Side-chain swaps in a minibinder against an S-crystallin 4-like protein

The target is S-crystallin 4-like from Xenia sp. Carnegie-2017.

Target sequence: MAILRFLPREHGFMPETSLEIALADGIVDQIQDCVLKVIKMWFTKSPEKEKVKQDLNDNYFPKNLSYFEKMFQKNCKGQTYFFGEKVTYADINFFCFVNGFILSGQLEVPPILANYPGLTKTYTAMLNEPKLQNYLKNRPKTDGR

Starting binder: GILGMYALQQMFYIGFARIDPDDDSDEEILEKLDEIERILESILNNPSNPPPGDEEYRLAFPPMSEDMLRRTIRRKLRVVRELKREVRRRIRQ

The predicted pose of the binder on its target:
């Protein structure tokens, strides 16, 4: 946590304040927990997988998306990203989680974000990043396991 | 950069997407997890050398500062190592 405050600025995507950095790290740690839950669900053998998958969809993801939306609304300053006008690693990690783990890399704004206007805003902004758009169009497709 | 961070996450995801827990034996799952772990460890040992992956991922490497990359990779290693422990428990049963 504290070591991020001493990193060089030339590799930015850092929030401006020490408090914002701590909050961003907390968001990223919770995103990692979400990733672990998805992977554990993938590794659960049928038929138990269906019950785990339903619990993630009905309980775990709504709880976590609500937390992320609350963090967005508290810190966005009415702007596009978690901590204001400029993208941070919190936005990038959230995008990667939703796009990579929930949607298997599809290019559309997912219905799961429909109730979370802040998360939709940062996700859509990331999706429209030109360098990322080119990569997303040209990468190998997956079936969405 | 943004592309590099996304590409690293995609490489990690693709590694797990190749595991089929219904068709793969637990031994096969463990071997695939070992391969993912070795790729992550190779990044820690040589952060400037791109691991195997698609061309755009390799060209975007390194995706971030060395310190950020090491922290990111250590987080991912904790996930892989936890999964390996769970699979090992299943093998012993």
């Amino acid at each position: 946590m504290a070591i991020l405050r001493f990193l060089p600025r030339e590799h930015g995507f850092m929030p401006e304040t020490s408090l914002e950095i701590a909050l961003a790290d907390g968001i990223v740690d919770q995103i990692q927990d979400c990733v672990l839950k998805v992977i554990k669900m993938w590794f659960t053998k049928s038929p138990e997988k269906e019950k785990v998958k339903q619990d993630l969809n009905d309980n775990y993801f709504p709880k976590n998306l609500s937390y992320f939306e609350k963090m967005f609304q508290k810190n966005c300053k009415g702007q596009t990203y978690f901590f204001g006008e400029k993208v941070t690693y919190a936005d990038i990690n959230f995008f990667c989680f939703v796009n990579g783990f929930i949607l298997s890399g599809q290019l559309e704004v997912p219905p799961i974000l429909a109730n979370y206007p802040g998360l939709t805003k940062t996700y859509t902004a990331m999706l429209n990043e030109p360098k990322l758009q080119n990569y997303l169009k040209n990468r190998p497709k997956t079936d969405g396991r | 950069g943004i592309l590099g961070m996304y590409a690293l996450q995609q490489m990690f995801y693709i590694g797990f997407a190749r595991i089929d827990p219904d068709d793969d034996s637990d031994e096969e799952i463990l071997e695939k997890l070992d391969e993912i772990e070795r790729i992550l460890e190779s990044i820690l040992n040589n952060p400037s050398n791109p691991p195997p992956g698609d061309e755009e991922y390799r060209l975007a490497f390194p995706p971030m500062s060395e310190d950020m990359l090491r922290r990111t990779i250590r987080r991912k290693l904790r996930v892989v190592r936890e999964l390996k422990r769970e699979v090992r428990r299943r093998i012993r049963q």

Every structure and binding outcome described here is predicted by computation rather than measured.

Step 1 applies P21->V and S65->P to the starting binder, the initial reference, and is predicted to be tolerated, with little change. V21 keeps the loop against target F43 but trades a backbone hydrogen bond to target K45 for packing, while position 65 shifts from target H11 to G12. Neither swap is kept.

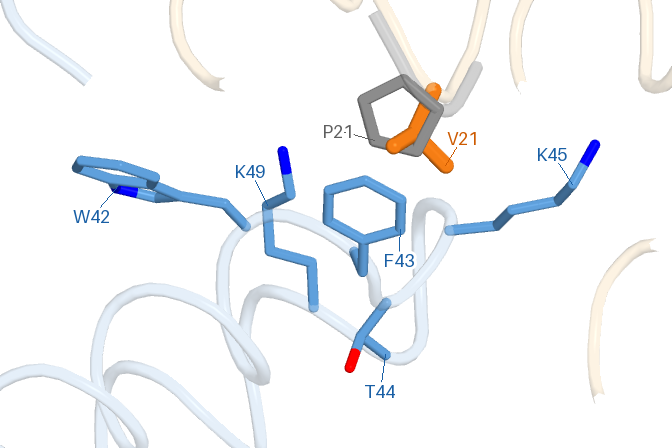
P21->V near target F43 and K45, with the old side chain gray, the new one orange and target residues blue. These views use one predicted model apiece and draw its polar contacts as dashes; the description keeps to bonds found in a majority of the models.

Step 2, F16->A with Y57->W, is predicted to diminish binding sharply and is discarded. No reliable pose emerges. Binder F16 lay against target I39, W42 and F43, whereas Y57 had no stable contact. Stripping that hydrophobic patch of its partner is a plausible cause, although the bulky tryptophan could also disturb the binder.

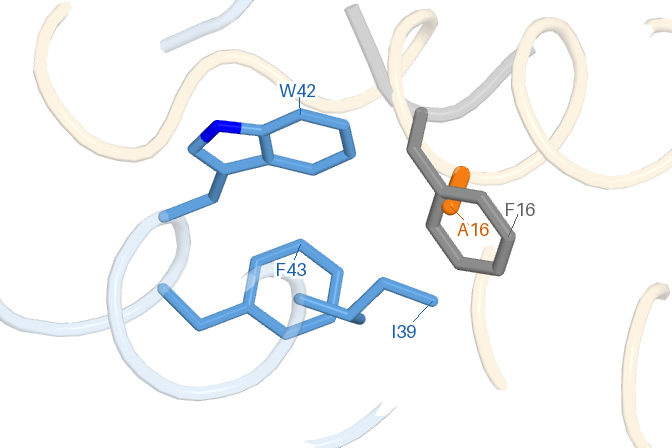
F16->A with target I39, W42 and F43.

Step 3 combines G1->V and E56->F, and comes out behind in the prediction. V1 and F56 settle against target F13 and Y135, which their predecessors only grazed. However, binder Y13 loses target W42 and S104, and binder A17 loses its backbone hydrogen bond to target R145, possibly outweighing the gains. The reference stands.

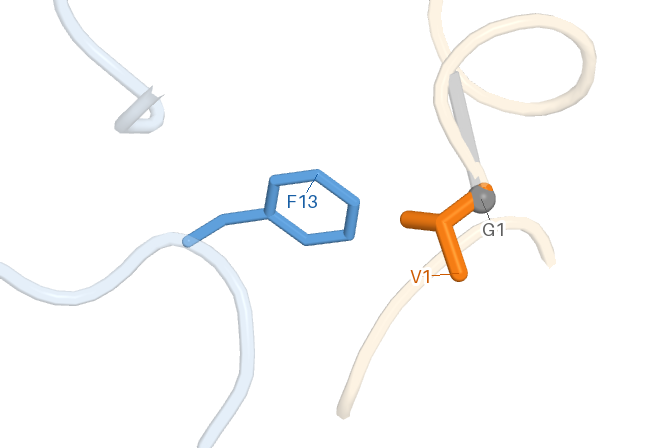
G1->V beside target F13.

In step 4, D26->A and E56->V make the modelled interaction weaker, and both are dropped. A26 gives up the salt bridge to target K45. V56 packs against target Y135, but binder Y13 and A17 suffer the same losses as in step 3, hinting that a hydrophobic residue at 56 unsettles the first helix.

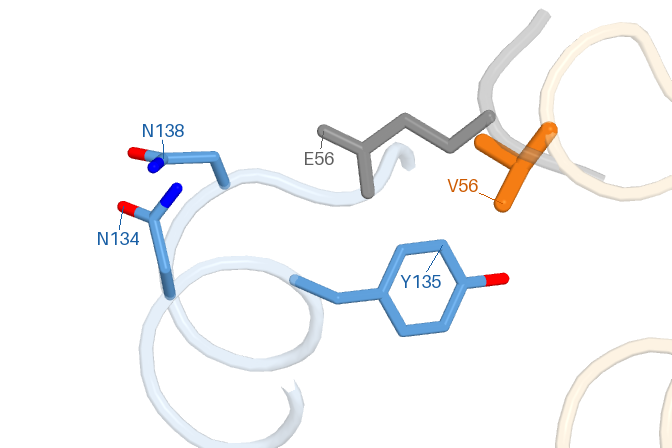
E56->V near target N134, Y135 and N138.

Step 5, Y6->V with A17->R, is predicted to boost binding and becomes the reference. Valine retains target C96 and L132 but surrenders the tyrosine's wider packing and its hydrogen bonds to target N99 and R139. R17 reaches target W42 and T142 and hydrogen-bonds to S104, while binder A7 meets target Y135. The smaller residue may let the helix seat differently as arginine extends its reach, but their contributions cannot be separated.

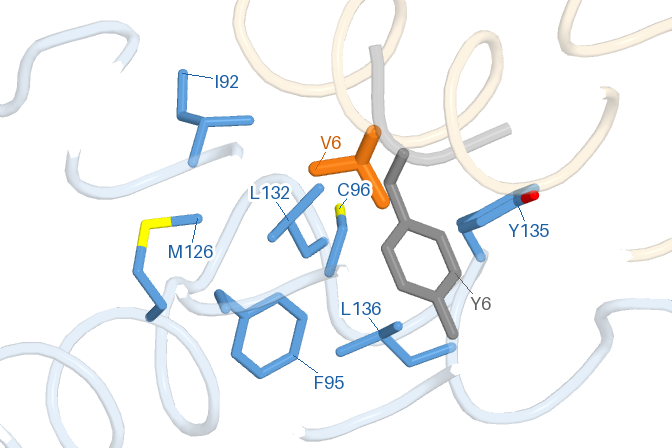
Y6->V among target C96, L132, Y135 and L136.

Step 6, M5->R with F12->V, is computed to be strongly unfavorable and is set aside. The binder adopts a different pose. M5 had nestled among target G12, F13, Y89 and I92, a largely nonpolar site that probably cannot accommodate a charge, and R5 now only brushes target S104. Binder F12 made slight contact, though shrinking it may also contribute.

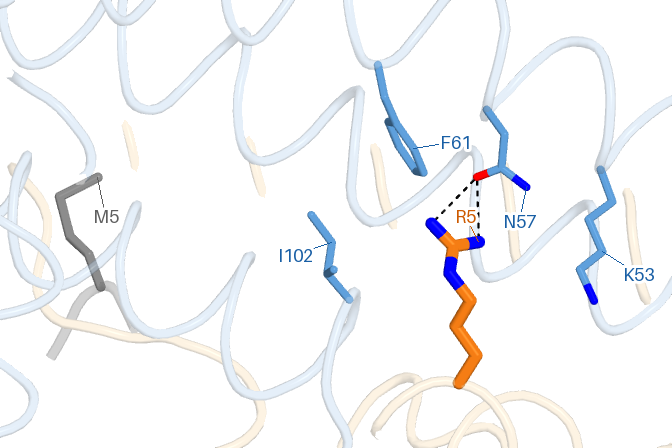
M5->R with target K53, N57, F61 and I102, the old binder laid onto the new pose.

Step 7 introduces F16->L and V79->L, which come out ahead in the prediction and form the new reference. L16 holds target I39 while releasing W42, and L79 adds target V35 to its contact with Q32. Binder R78 also gains a salt bridge to target D29. Together with step 2, this suggests that position 16 needs hydrophobic bulk but not an aromatic ring.

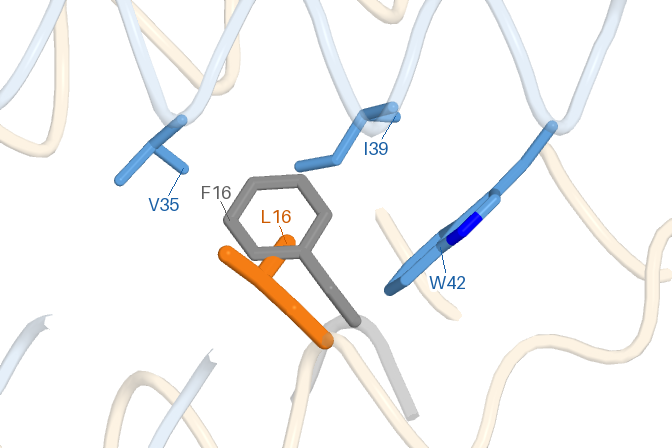
F16->L with target V35, I39 and W42.

With R75->Q and E82->G in step 8, the modelled interaction gets weaker, so the reference is unchanged. Neutral Q75 keeps a backbone hydrogen bond to target Q32 but loses the salt bridges to D25 and D29. G82 abandons target L36 and K40, and glycine also tends to destabilize helices. Either loss could be responsible.

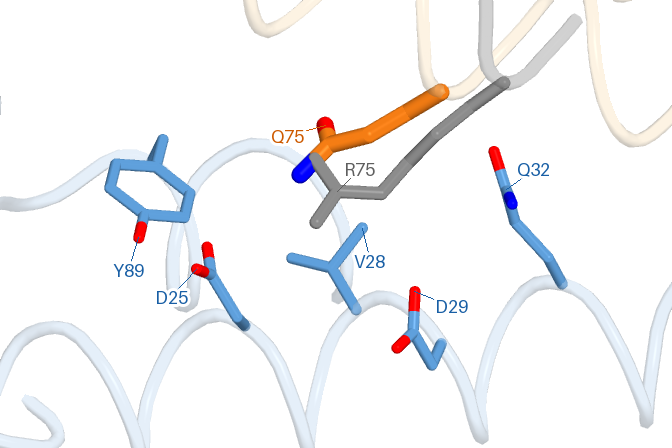
R75->Q near target D25, V28, D29 and Q32.

Step 9, I14->L with E82->Y, leaves predicted binding about level and is not adopted. Position 14 moves from target P140 and T142 to S104. Y82 packs against target L36 and K40 without the glutamate's salt bridge, suggesting that packing can stand in for charge here.

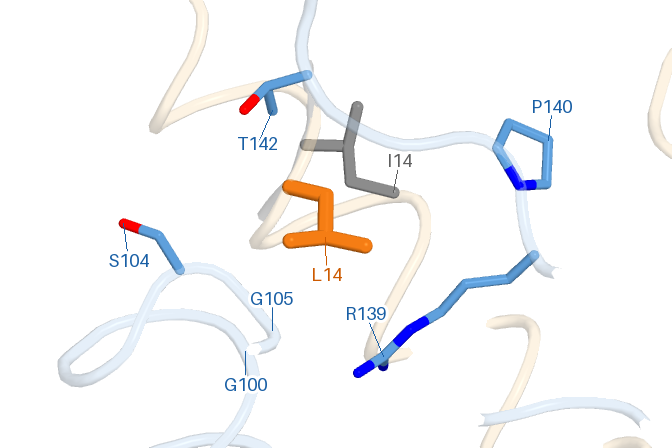
I14->L near target S104, P140 and T142.

Step 10 makes A7->K and Q10->K, a pair predicted to be damaging and not retained. Both lysines touch target Y135, but position 10 exchanges its hydrogen bond to target R139 for one to N99. Added positive charge near that arginine may be the liability.

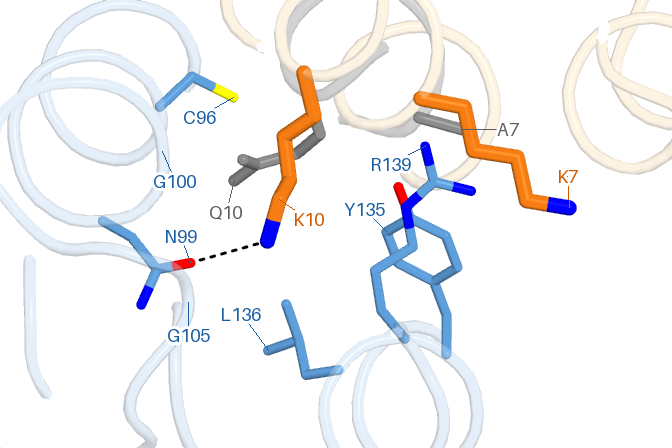
Q10->K and A7->K near target N99, Y135 and R139.

Step 11, Q9->N with R17->I, falls far behind in the prediction and is discarded. The pose shifts. N9 stays on target C96 but loses the hydrogen bond to N93. I17 makes no lasting contact, whereas arginine packed against target W42 and T142 and hydrogen-bonded to S104 and the F101 backbone. Isoleucine lacks both the length and the donor groups for that role.

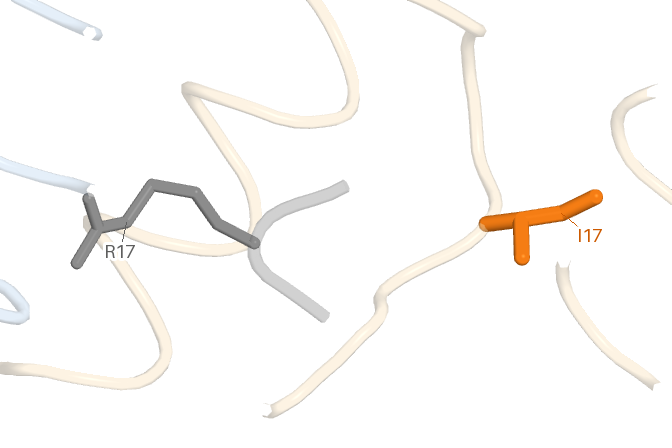
R17->I, with the old binder laid onto the new pose and no target residue close enough to draw.

In step 12, I2->M and R90->Q are computed to be unfavorable, and the reference holds. M2 keeps target F13 but trades I92, M126 and K131 for V87, E129 and L132. Q90 rests on target F43 instead of hydrogen-bonding to its backbone. The methionine may fit less snugly, or the lost bond may matter more.

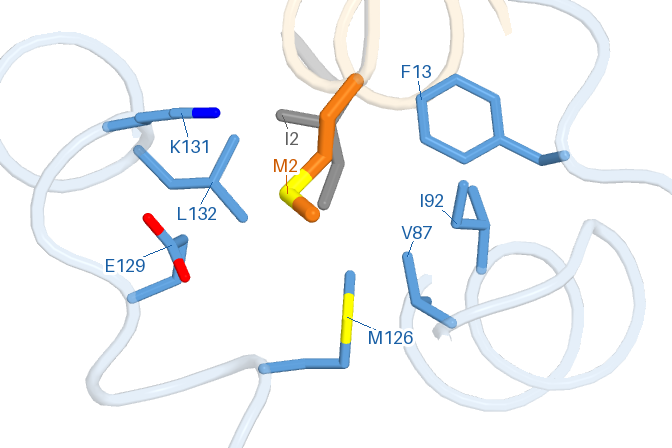
I2->M among target F13, V87, I92, M126 and L132.

In step 13, G1->S and E86->F are predicted to be advantageous, giving a new reference. S1, like the glycine, only skims target F13. Binder E86 had no stable contact in the preceding reference, and F86 now packs against target K40. A ring lying along the lysine's aliphatic chain is a plausible gain, though an effect of serine is not excluded.

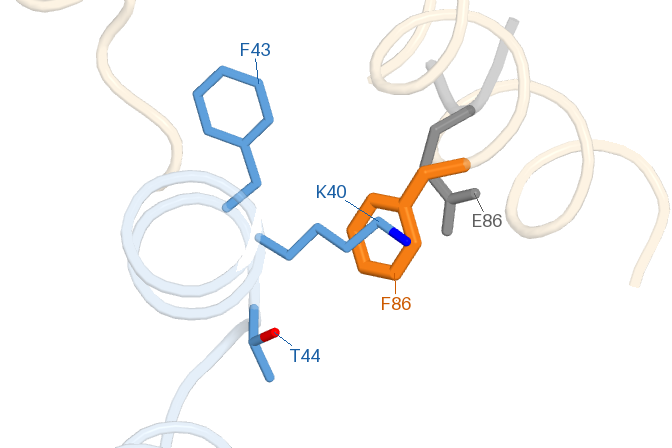
E86->F near target K40, F43 and T44.

Step 14, L83->I with F86->E, makes little difference to the modelled interaction and is not carried forward. I83 keeps target I39 and F43 but releases L36. The restored E86 both packs against target K40 and forms a salt bridge with it, so phenylalanine appears not to be the only workable partner for this lysine.

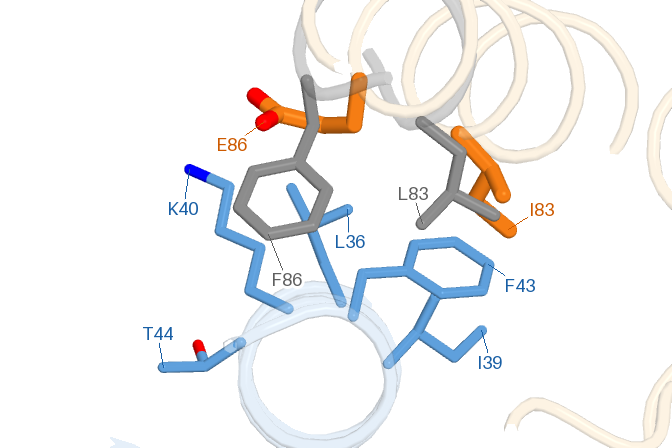
L83->I and F86->E with target L36, I39, K40 and F43.

With Y13->I and S65->P in step 15, the modelled interaction gets stronger, and this design becomes the reference. I13 retains target G100 and F101 but gives up T142, while binder L16 regains target W42. P65 meets target H11 and G12, where serine had no stable contact, and may stiffen its loop. The same proline accompanied no gain in step 1, so the benefit may depend on I13 or the changed background.

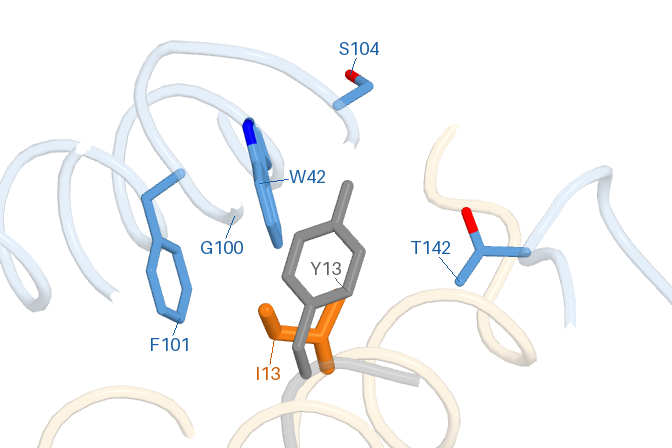
Y13->I near target W42, G100, F101 and T142.

Step 16 pairs Q9->N with P21->V, and predicted binding is essentially unchanged, so the reference stays. N9 still touches target C96, and V21 preserves the contact with target F43 and the backbone hydrogen bond to K45. Tolerance of N9 here points toward R17->I as the main problem in step 11, although the backgrounds differ.

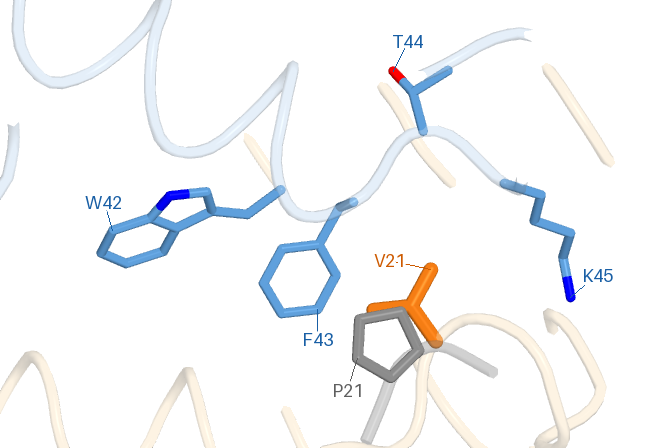
P21->V beside target W42, F43, T44 and K45.

Step 17, Q10->D with R75->L, is predicted to diminish binding and is not kept. D10 forms a salt bridge with target R139 and a hydrogen bond to Y135, but loses the bond to the P140 backbone. Binder M11 and D54 also leave target P140. L75 retains target Q32 while losing V28 and the D29 salt bridge. As in step 8, removing this arginine accompanies a setback, though again alongside another swap.

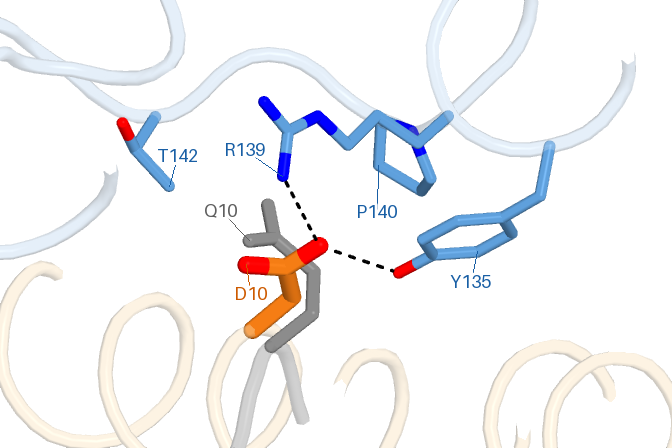
Q10->D near target Y135, R139 and P140.

The best design is the reference from step 15, which comes out far ahead of the start in the prediction and has a confidently modelled interface. It carries G1->S, Y6->V, Y13->I, F16->L, A17->R, S65->P, V79->L and E86->F.

Final binder: SILGMVALQQMFIIGLRRIDPDDDSDEEILEKLDEIERILESILNNPSNPPPGDEEYRLAFPPMPEDMLRRTIRRKLRLVRELKRFVRRRIRQ

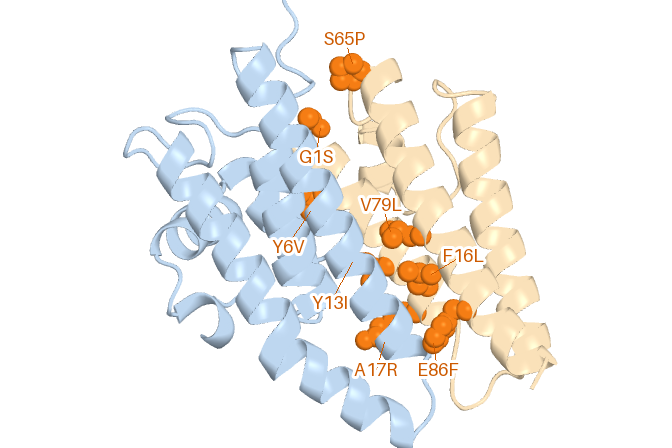
The whole final complex, with the target pale blue, the binder pale orange and side chains that differ from the start as orange spheres.

For this target, the predictions favor a first helix with a hydrophobic face: binder I2 and M5 against target F13, V6 against C96 and L132, I13 against G100 and F101, and L16 against I39 and W42. Aliphatic side chains serve well at 6, 13 and 16. Longer polar residues complete this helix, with neutral Q10 hydrogen-bonding to target R139 and P140, and R17 reaching W42 and T142. On the fourth helix, the models favor R75 opposite target D29, leucines at 79 and 83 along the surface formed by target L36, I39 and F43, and a ring or a glutamate at 86 beside K40.

The changes to avoid, each seen only in paired swaps, are a charge at 5 or 10, alanine at 16, a hydrophobic residue at 56, glycine at 82, and loss of the arginine at 17 or 75. A new local contact does not by itself improve predicted binding, since contacts elsewhere can be lost along with it.